# Substitutions in a nanobody designed against a Streptomycetaceae monooxygenase

The target is an antibiotic biosynthesis monooxygenase from Streptomycetaceae.

Target sequence: MIRTALDMHVREGCTDAFERTWRDAAEVASRYPGSIGQTMLRGAGDPLRYTITADWETAEHLARYQRSEDRQALSAALDQLRDSATKTLFEVVAHIASPAPSETSPTEKGTAPR

Starting nanobody, numbered sequentially along the chain: EVQLVESGGGLVQPGGSLTLSCAASGFTISKGLLAWYRQAPGKKRELVAFINRSGIASYMDSVKGRFTISRDNAKNSVYLQMNSLRAEDTAVYYCAALDVSTGKRSWGQGTLVTVSS

Predicted complex (target, then binder):
């Protein structure tokens, strides 16, 4: 599993537009083969700092998405809203989930994907 | 069925202006990411302009300051205002829409823009 971390400085006054544009980009990316999930983080002490993490099954899956016209168009739109972007690539070597609490679970109507 | 129909192409002199229009049917453009592409003879298709659902636009460097993409959700249409046209802008221009909910991209048939004396 490959994880990207994209650290960005969003232009002052652009955070609402940036978050909406990212949601569009994330929706598109989520439909590509090998996409596992994405998370947007905003700096707790700096509201103009954002980190996007994205998990992909393989580096090849990520590379196919990165070469797509979809990625090019969405990246160009995000570039108008940010001053800087720094990408770091990781291989996920371990993940340990905390045990789920034994509490009343929220009711979720099941949509079984398979 | 989604249809995108471009119009407004034609012959124009250098320094002139054109407005390209793209009318959509079978698709509500407020749900889509919209773009104009162009393809000159013997060249690869290239992204000219892009506009997201919130109205944030981006442009290729060679057209910045000359071209403006816009959307009119009420008319279900997208536009490209082209000013200060140059011979290098001669191409077939294509409207494209990407449906965010399905990931499906749709293309128009294209409209020819010729910039010549």
């Amino acid at each position: 599993m490959i994880r990207t971390a994209l650290d960005m400085h969003v232009r002052e006054g652009c955070t609402d537009a940036f978050e909406r544009t990212w949601r569009d980009a994330a929706e598109v990316a989520s439909r590509y083969p090998g996409s596992i999930g994405q998370t947007m983080l905003r700096g707790a002490g700096d509201p103009l700092r954002y980190t996007i993490t994205a998990d992909w099954e393989t580096a090849e899956h990520l590379a196919r998405y990165q070469r797509s016209e979809d990625r090019q168009a969405l990246s160009a739109a995000l570039d108008q809203l940010r001053d800087s972007a720094t990408k770091t690539l990781f291989e996920v070597v371990a993940h340990i989930a905390s045990p789920a609490p034994s509490e009343t679970s929220p009711t979720e109507k099941g949509t079984a994907p398979r | 069925e989604v249809q995108l129909v471009e119009s407004g192409g034609g012959l124009v002199q250098p320094g002139g202006s054109l407005t390209l229009s793209c009318a959509a049917s079978g698709f509500t453009i407020s749900k889509g990411l919209l773009a104009w592409y162009r393809q000159a003879p013997g060249k690869k298709r290239e992204l000219v302009a892009f506009i997201n659902r919130s109205g944030i636009a981006s442009y290729m460097d060679s057209v910045k300051g000359r071209f403006t993409i816009s959307r009119d959700n009420a008319k279900n249409s997208v536009y490209l205002q082209m000013n200060s046209l140059r011979a290098e802008d001669t191409a077939v221009y294509y409207c494209a829409a990407l449906d965010v909910s399905t990931g499906k991209r749709s293309w128009g048939q294209g409209t020819l823009v010729t910039v010549s004396s």

Every structure and outcome described here is a computed prediction, not a measurement.

## V100W

The starting nanobody is our first baseline, and its Val100, in CDR3, rests against the target's Glu27. V100W likely disfavors complex formation. The design has no reliable pose, perhaps because the indole is too bulky, so valine stays.

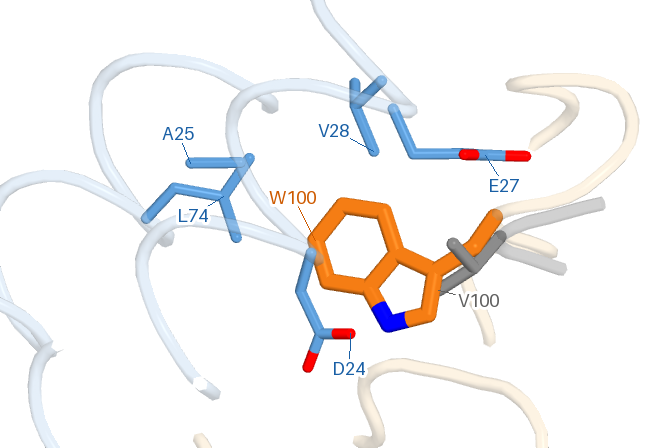
V100W overlaid on the baseline pose near target Asp24, Glu27 and Val28, with the old side chain gray, the new one orange and target residues blue. The close-ups each come from a single predicted structure, whose polar contacts are dashed; the text counts only contacts that most of the models share.

## S58Q + V100E

Ser58, in CDR2, lies against target Ala76, Ala77 and Gln80, while Val100 meets Glu27. The predicted effect of the pair on binding is unfavorable, and we drop it. The placement is uncertain. Glutamine may crowd the alanines, or glutamate may repel Glu27, but we cannot separate the two.

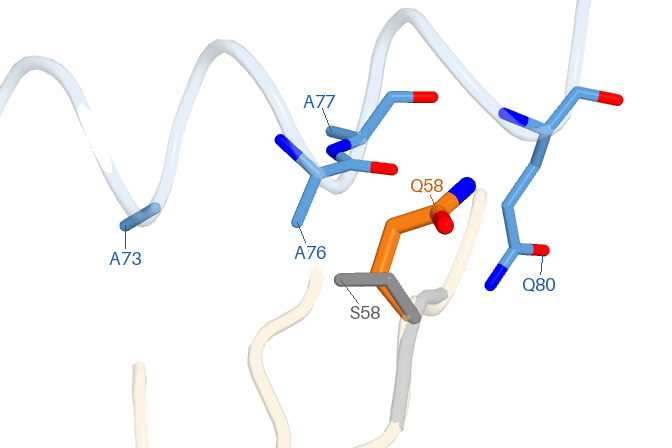
S58Q overlaid on the baseline pose, with target Ala76, Ala77 and Gln80.

## L98E + V100D

In CDR3, Leu98 touches target Val28 and Asp70, and Val100 touches Glu27. In the prediction, this pair seems to hurt binding. No dependable pose emerges. Carboxylates plausibly suit these acidic surroundings poorly, though either could be responsible, and we keep neither.

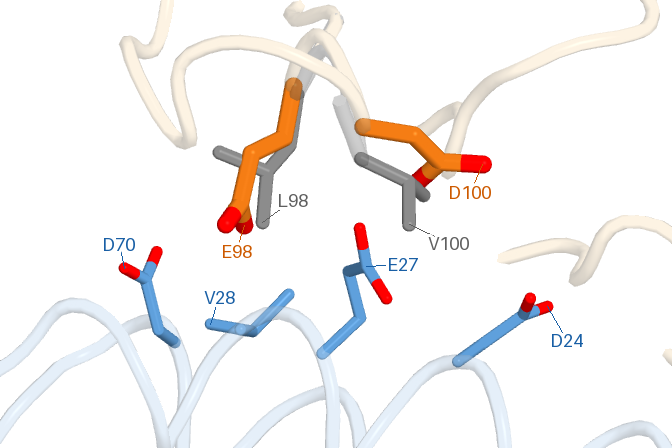
L98E + V100D overlaid on the baseline pose, with target Asp24, Glu27, Val28 and Asp70.

## V100Y

Tyrosine now replaces the valine beside target Glu27. V100Y likely works against complex formation, so the baseline stands. The docking is unresolved, but a preference for a compact, apolar side chain would fit every design so far.

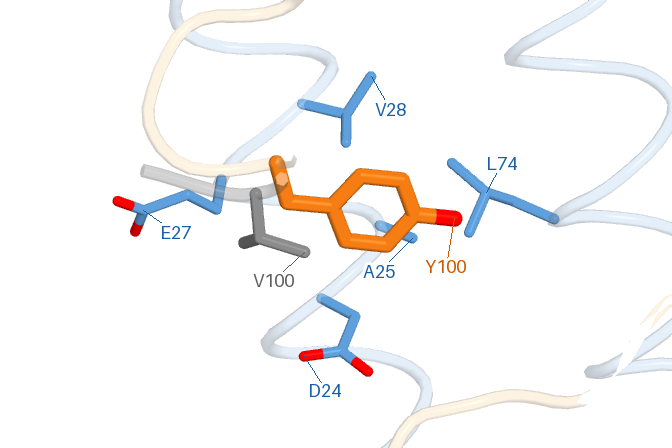
V100Y overlaid on the baseline pose, with target Asp24, Glu27 and Val28.

## I56V + G103A

Ile56, in CDR2, contacts target Ala17 and Leu81, while Gly103, in CDR3, only grazes Arg31. The computed verdict is favorable, and this design becomes the baseline. Val56 keeps Leu81 but gives up Ala17, and Ala103 settles against Arg31. The added methyl may supply packing and stiffen the loop, although neither substitution is tested alone.

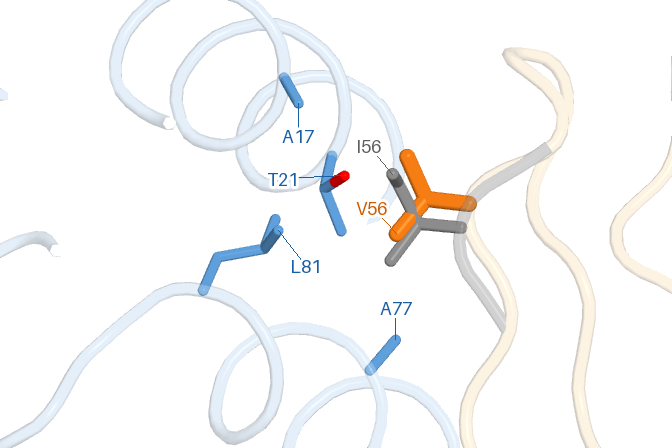
I56V with target Ala17, Thr21, Ala77 and Leu81.

## R53I

In this baseline, CDR2's Arg53 lies along target Asp24 and forms salt bridges with it and Glu27. R53I seems to hurt predicted binding badly, and arginine stays. The model cannot place this design reliably. Isoleucine has no charge to offer those carboxylates, which is the probable cost.

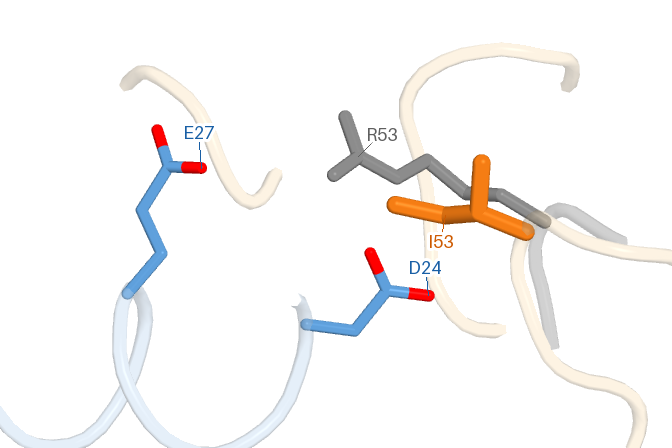
R53I overlaid on the baseline pose, with target Asp24 and Glu27.

## T102Y

Thr102, in CDR3, makes only glancing contact with target Arg31. T102Y likely disfavors complex formation strongly and is discarded. There is no trustworthy pose, and the faint original contact does not explain so large an effect.

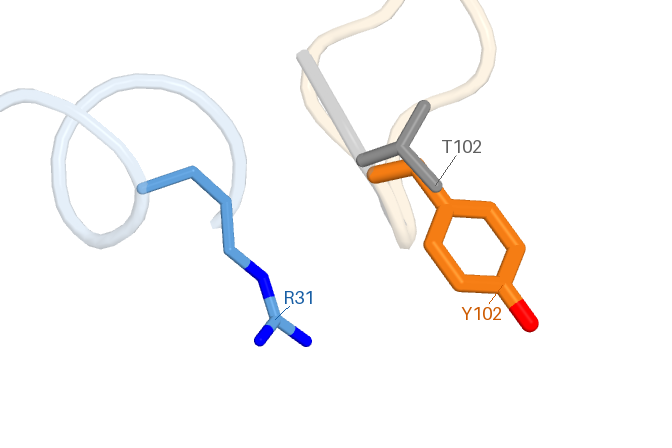
T102Y with target Arg31.

## V100R

The binder's Val100 now sits against both Glu27 and Val28 of the target. For arginine here, the prediction is strongly unfavorable, and valine remains. One might expect a salt bridge to Glu27, but no settled pose appears. Size and apolar character seem to matter more than complementary charge.

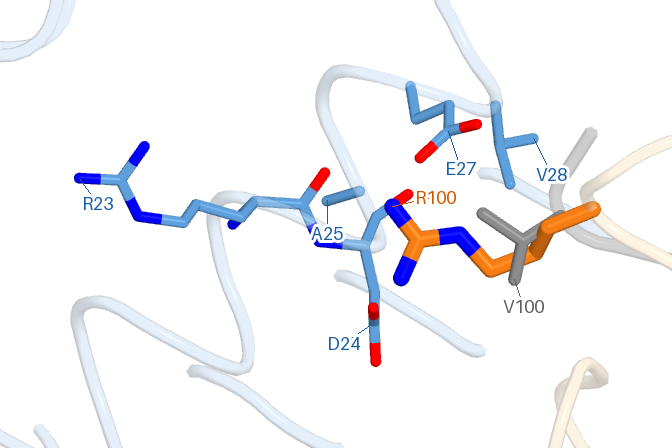
V100R overlaid on the baseline pose, with target Asp24, Glu27 and Val28.

## T102S + R105N

Thr102 brushes target Arg31, while Arg105, further along CDR3, leans on Glu69 and pairs with both Glu69 and Asp70. Together the substitutions appear to damage modelled binding severely, so neither is kept. The pose is undetermined. I suspect the lost positive charge, but the serine could contribute too.

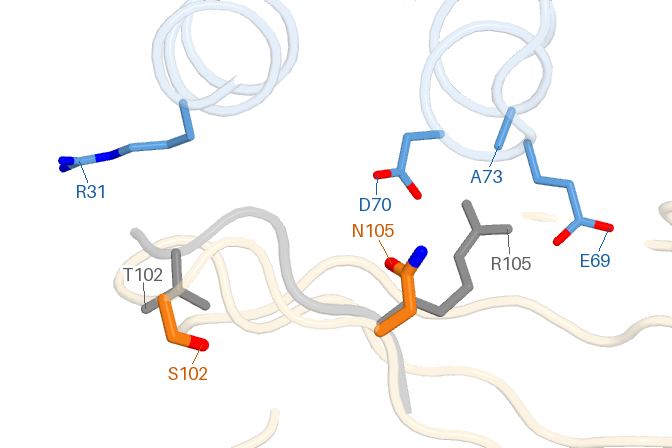
T102S + R105N overlaid on the baseline pose, with target Arg31, Glu69 and Asp70.

## F50Y

Phe50, in CDR2, covers target Ala73, Leu74 and Ala77. F50Y likely impedes complex formation considerably, and phenylalanine stays. Without a reliable pose, I can only infer that this apolar patch offers the added hydroxyl too little room or no hydrogen-bond partner.

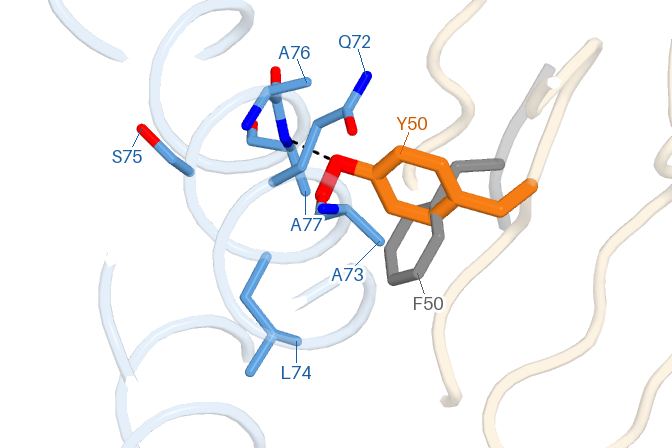
F50Y with target Ala73, Leu74, Ala76 and Ala77.

## L33D

Leu33, in CDR1, nestles against target Asp24 and Leu74. The computed call on L33D is strongly unfavorable, leaving the baseline unchanged. No convincing arrangement results. Aspartate would presumably lose the hydrophobic contact with Leu74 while bringing a like charge up to Asp24.

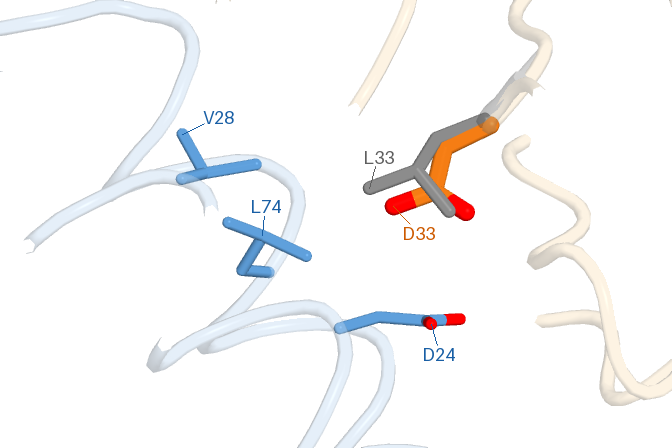
L33D overlaid on the baseline pose, with target Asp24, Val28 and Leu74.

## V100Q

Glutamine, polar but uncharged, replaces the valine touching target Glu27 and Val28. V100Q seems to weaken predicted binding greatly and is set aside. The pose is again uncertain. Evidently a replacement need be neither charged nor aromatic to fare poorly, which suggests that valine's short, branched hydrocarbon is what fits.

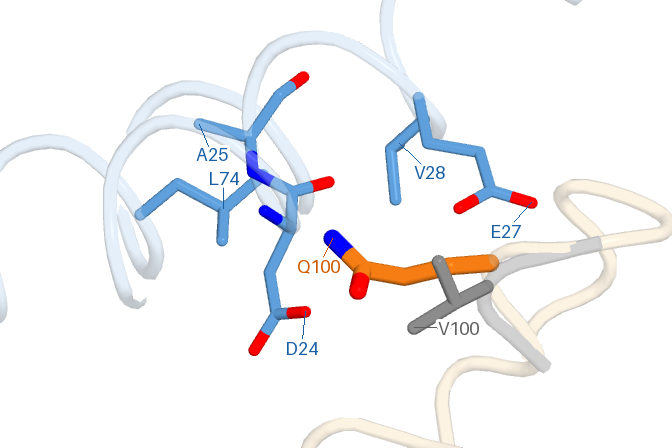
V100Q overlaid on the baseline pose, with target Asp24, Glu27 and Val28.

## A57L

Ala57, in CDR2, just reaches target Gln80. A57L likely favors complex formation and joins the baseline. Leucine itself still only skims Gln80. Elsewhere, binder Val56 gains target Ala77 and Gln80, and binder Val100 gains Asp24, while binder Arg53 loses its packing against Asp24 and its salt bridge to Glu27. The benefit may therefore come indirectly, from a small reseating of the nanobody.

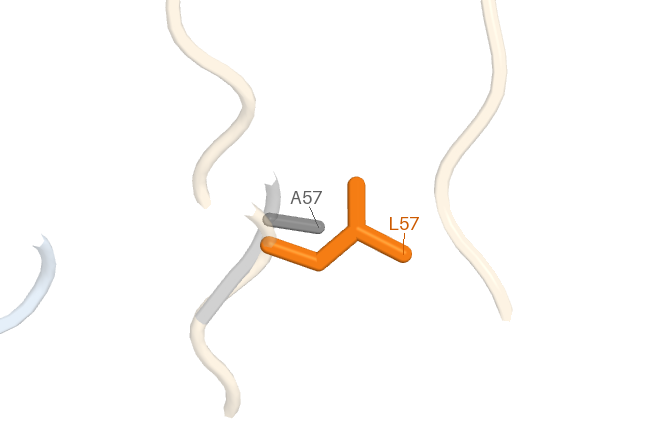
A57L, with no target residue near enough to draw.

## R105K

Binder Arg105 currently forms a salt bridge with target Asp70 alone. The predicted effect of R105K is favorable, and we carry it forward. Lys105 bridges both Glu69 and Asp70. Unlike the earlier asparagine, lysine preserves the charge, and its compact ammonium group may sit more easily between the carboxylates.

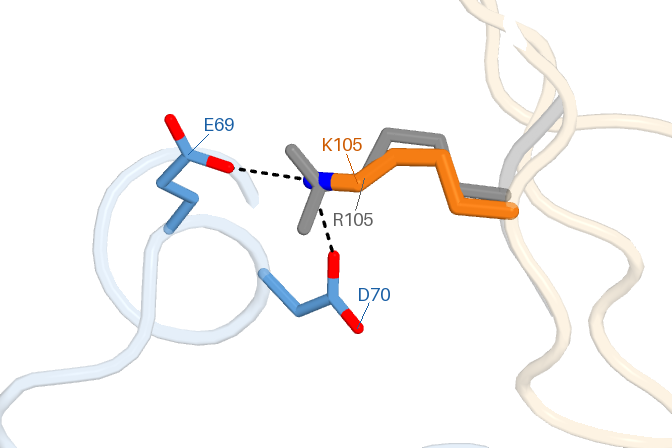
R105K with target Glu69 and Asp70.

## A103N

Ala103, in CDR3, rests on target Val28 and Arg31. A103N seems to matter little for predicted binding, so alanine stays. Asn103 retains those contacts and hydrogen-bonds to the Val28 backbone, while binder Val100 gains a backbone hydrogen bond to Arg31. The new bonds may merely repay the cost of stripping water from the amide.

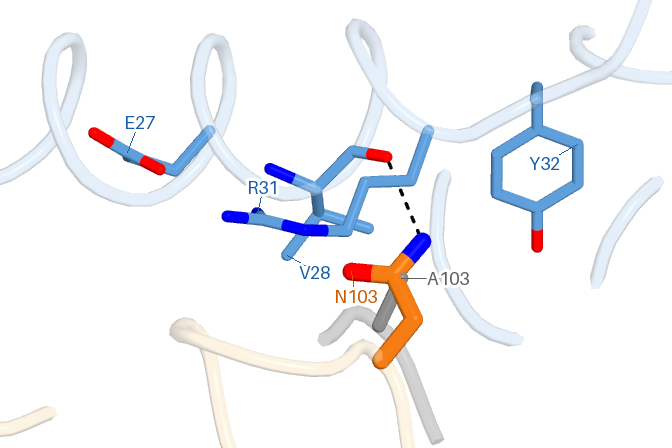
A103N with target Glu27, Val28, Arg31 and Tyr32.

## N52S + R53K

In CDR2, Asn52 hydrogen-bonds to target Thr21, and Arg53 pairs with Asp24. The combination likely disfavors complex formation and is not retained. Lys53 keeps the salt bridge and lies against Asp24, but Ser52 scarcely reaches Thr21, and binder Ser54 loses its hydrogen bond to target Arg20. The missing hydrogen bonds are a plausible cause, though neither substitution can be singled out.

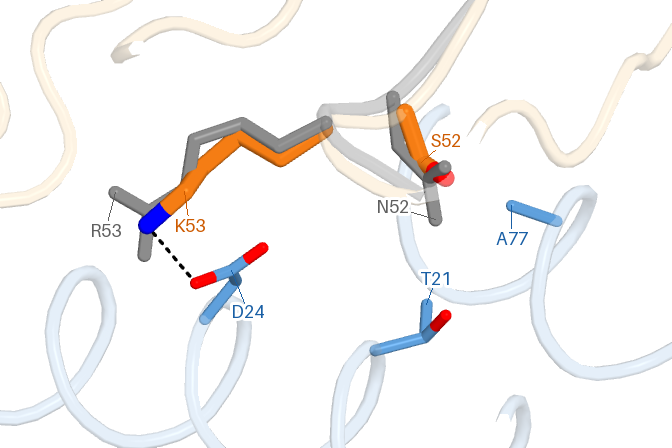
N52S + R53K with target Thr21, Asp24 and Ala77.

## S54V

Ser54, in CDR2, hydrogen-bonds to target Arg20 in the baseline. The computed assessment of S54V is favorable, making it the new baseline. Valine trades that bond for packing against Arg20. Arginine offers an aliphatic stalk as well as a charge, and covering it may be worth more than a hydrogen bond that water can replace.

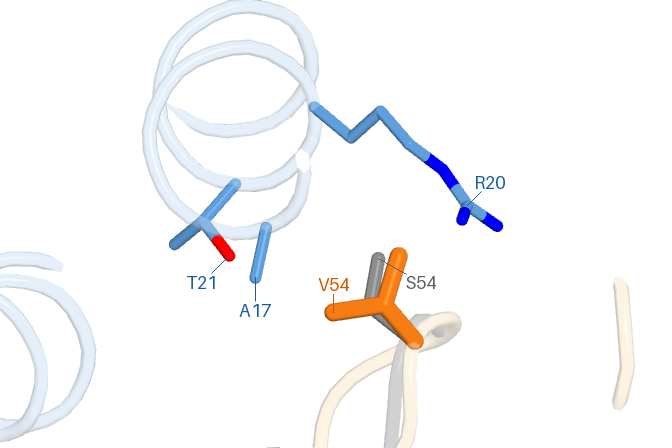
S54V with target Ala17, Arg20 and Thr21.

## G32L

Gly32, in CDR1, has no consistent contact with the target. G32L appears to leave modelled binding about the same, and glycine stays. Leucine finds no lasting partner either. Binder Ser58 picks up target Gln80 and binder Val100 picks up Val28, while binder Leu33 loses Leu74, shifts that may roughly cancel.

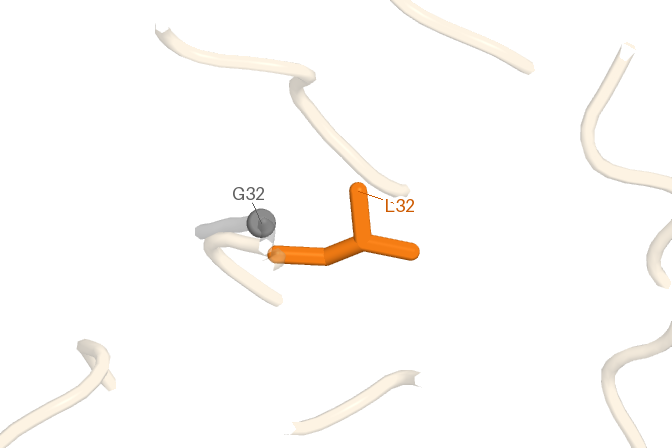
G32L, with no target residue near enough to draw.

## I56V + G103A + A57L + R105K + S54V

The best design overall carries these five substitutions. It is predicted to be far better than the starting nanobody, and its interface is modelled with confidence.

Final sequence: EVQLVESGGGLVQPGGSLTLSCAASGFTISKGLLAWYRQAPGKKRELVAFINRVGVLSYMDSVKGRFTISRDNAKNSVYLQMNSLRAEDTAVYYCAALDVSTAKKSWGQGTLVTVSS

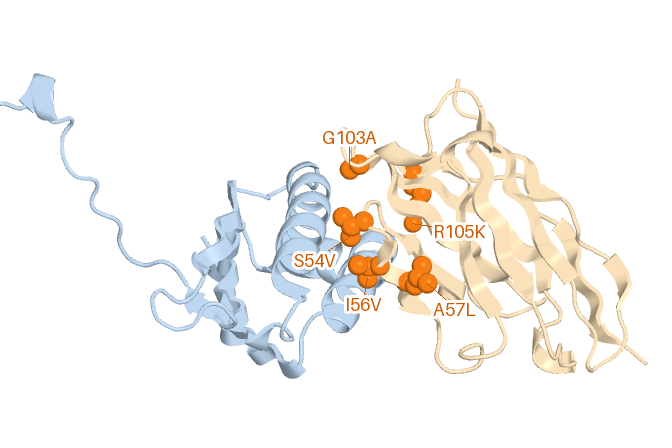
The whole final complex, with the target pale blue, the binder pale orange and the substituted side chains as orange spheres.

The predictions favor a binder that lays apolar side chains across the target's helices. Binder Leu47 and Phe50 cover target Ala73, with Phe50 extending to Ala77. Binder Val56 meets Ala77, Gln80 and Leu81, while Leu33 reaches Leu74 and Leu98 reaches Val28. Small hydrocarbon side chains also suit the flanks of charged target residues: Val54 on Arg20, Val100 on Asp24 and Glu27, and Ala103 on Arg31. Leucine is favored at binder position 57, apparently indirectly.

Around this packing, the models favor positive charge facing the target's acids, with Arg53 at Asp24 and Lys105 at Glu69 and Asp70. They also retain hydrogen bonds from binder Asn52 to target Thr21 and from the binder's Ser101 backbone to Arg31.

They disfavor aromatic, charged or longer polar residues at binder position 100, tyrosine at 50 or 102, aspartate at 33, and loss of the positive charge at 53 and probably at 105. An extra hydrogen bond does not by itself promise a predicted gain.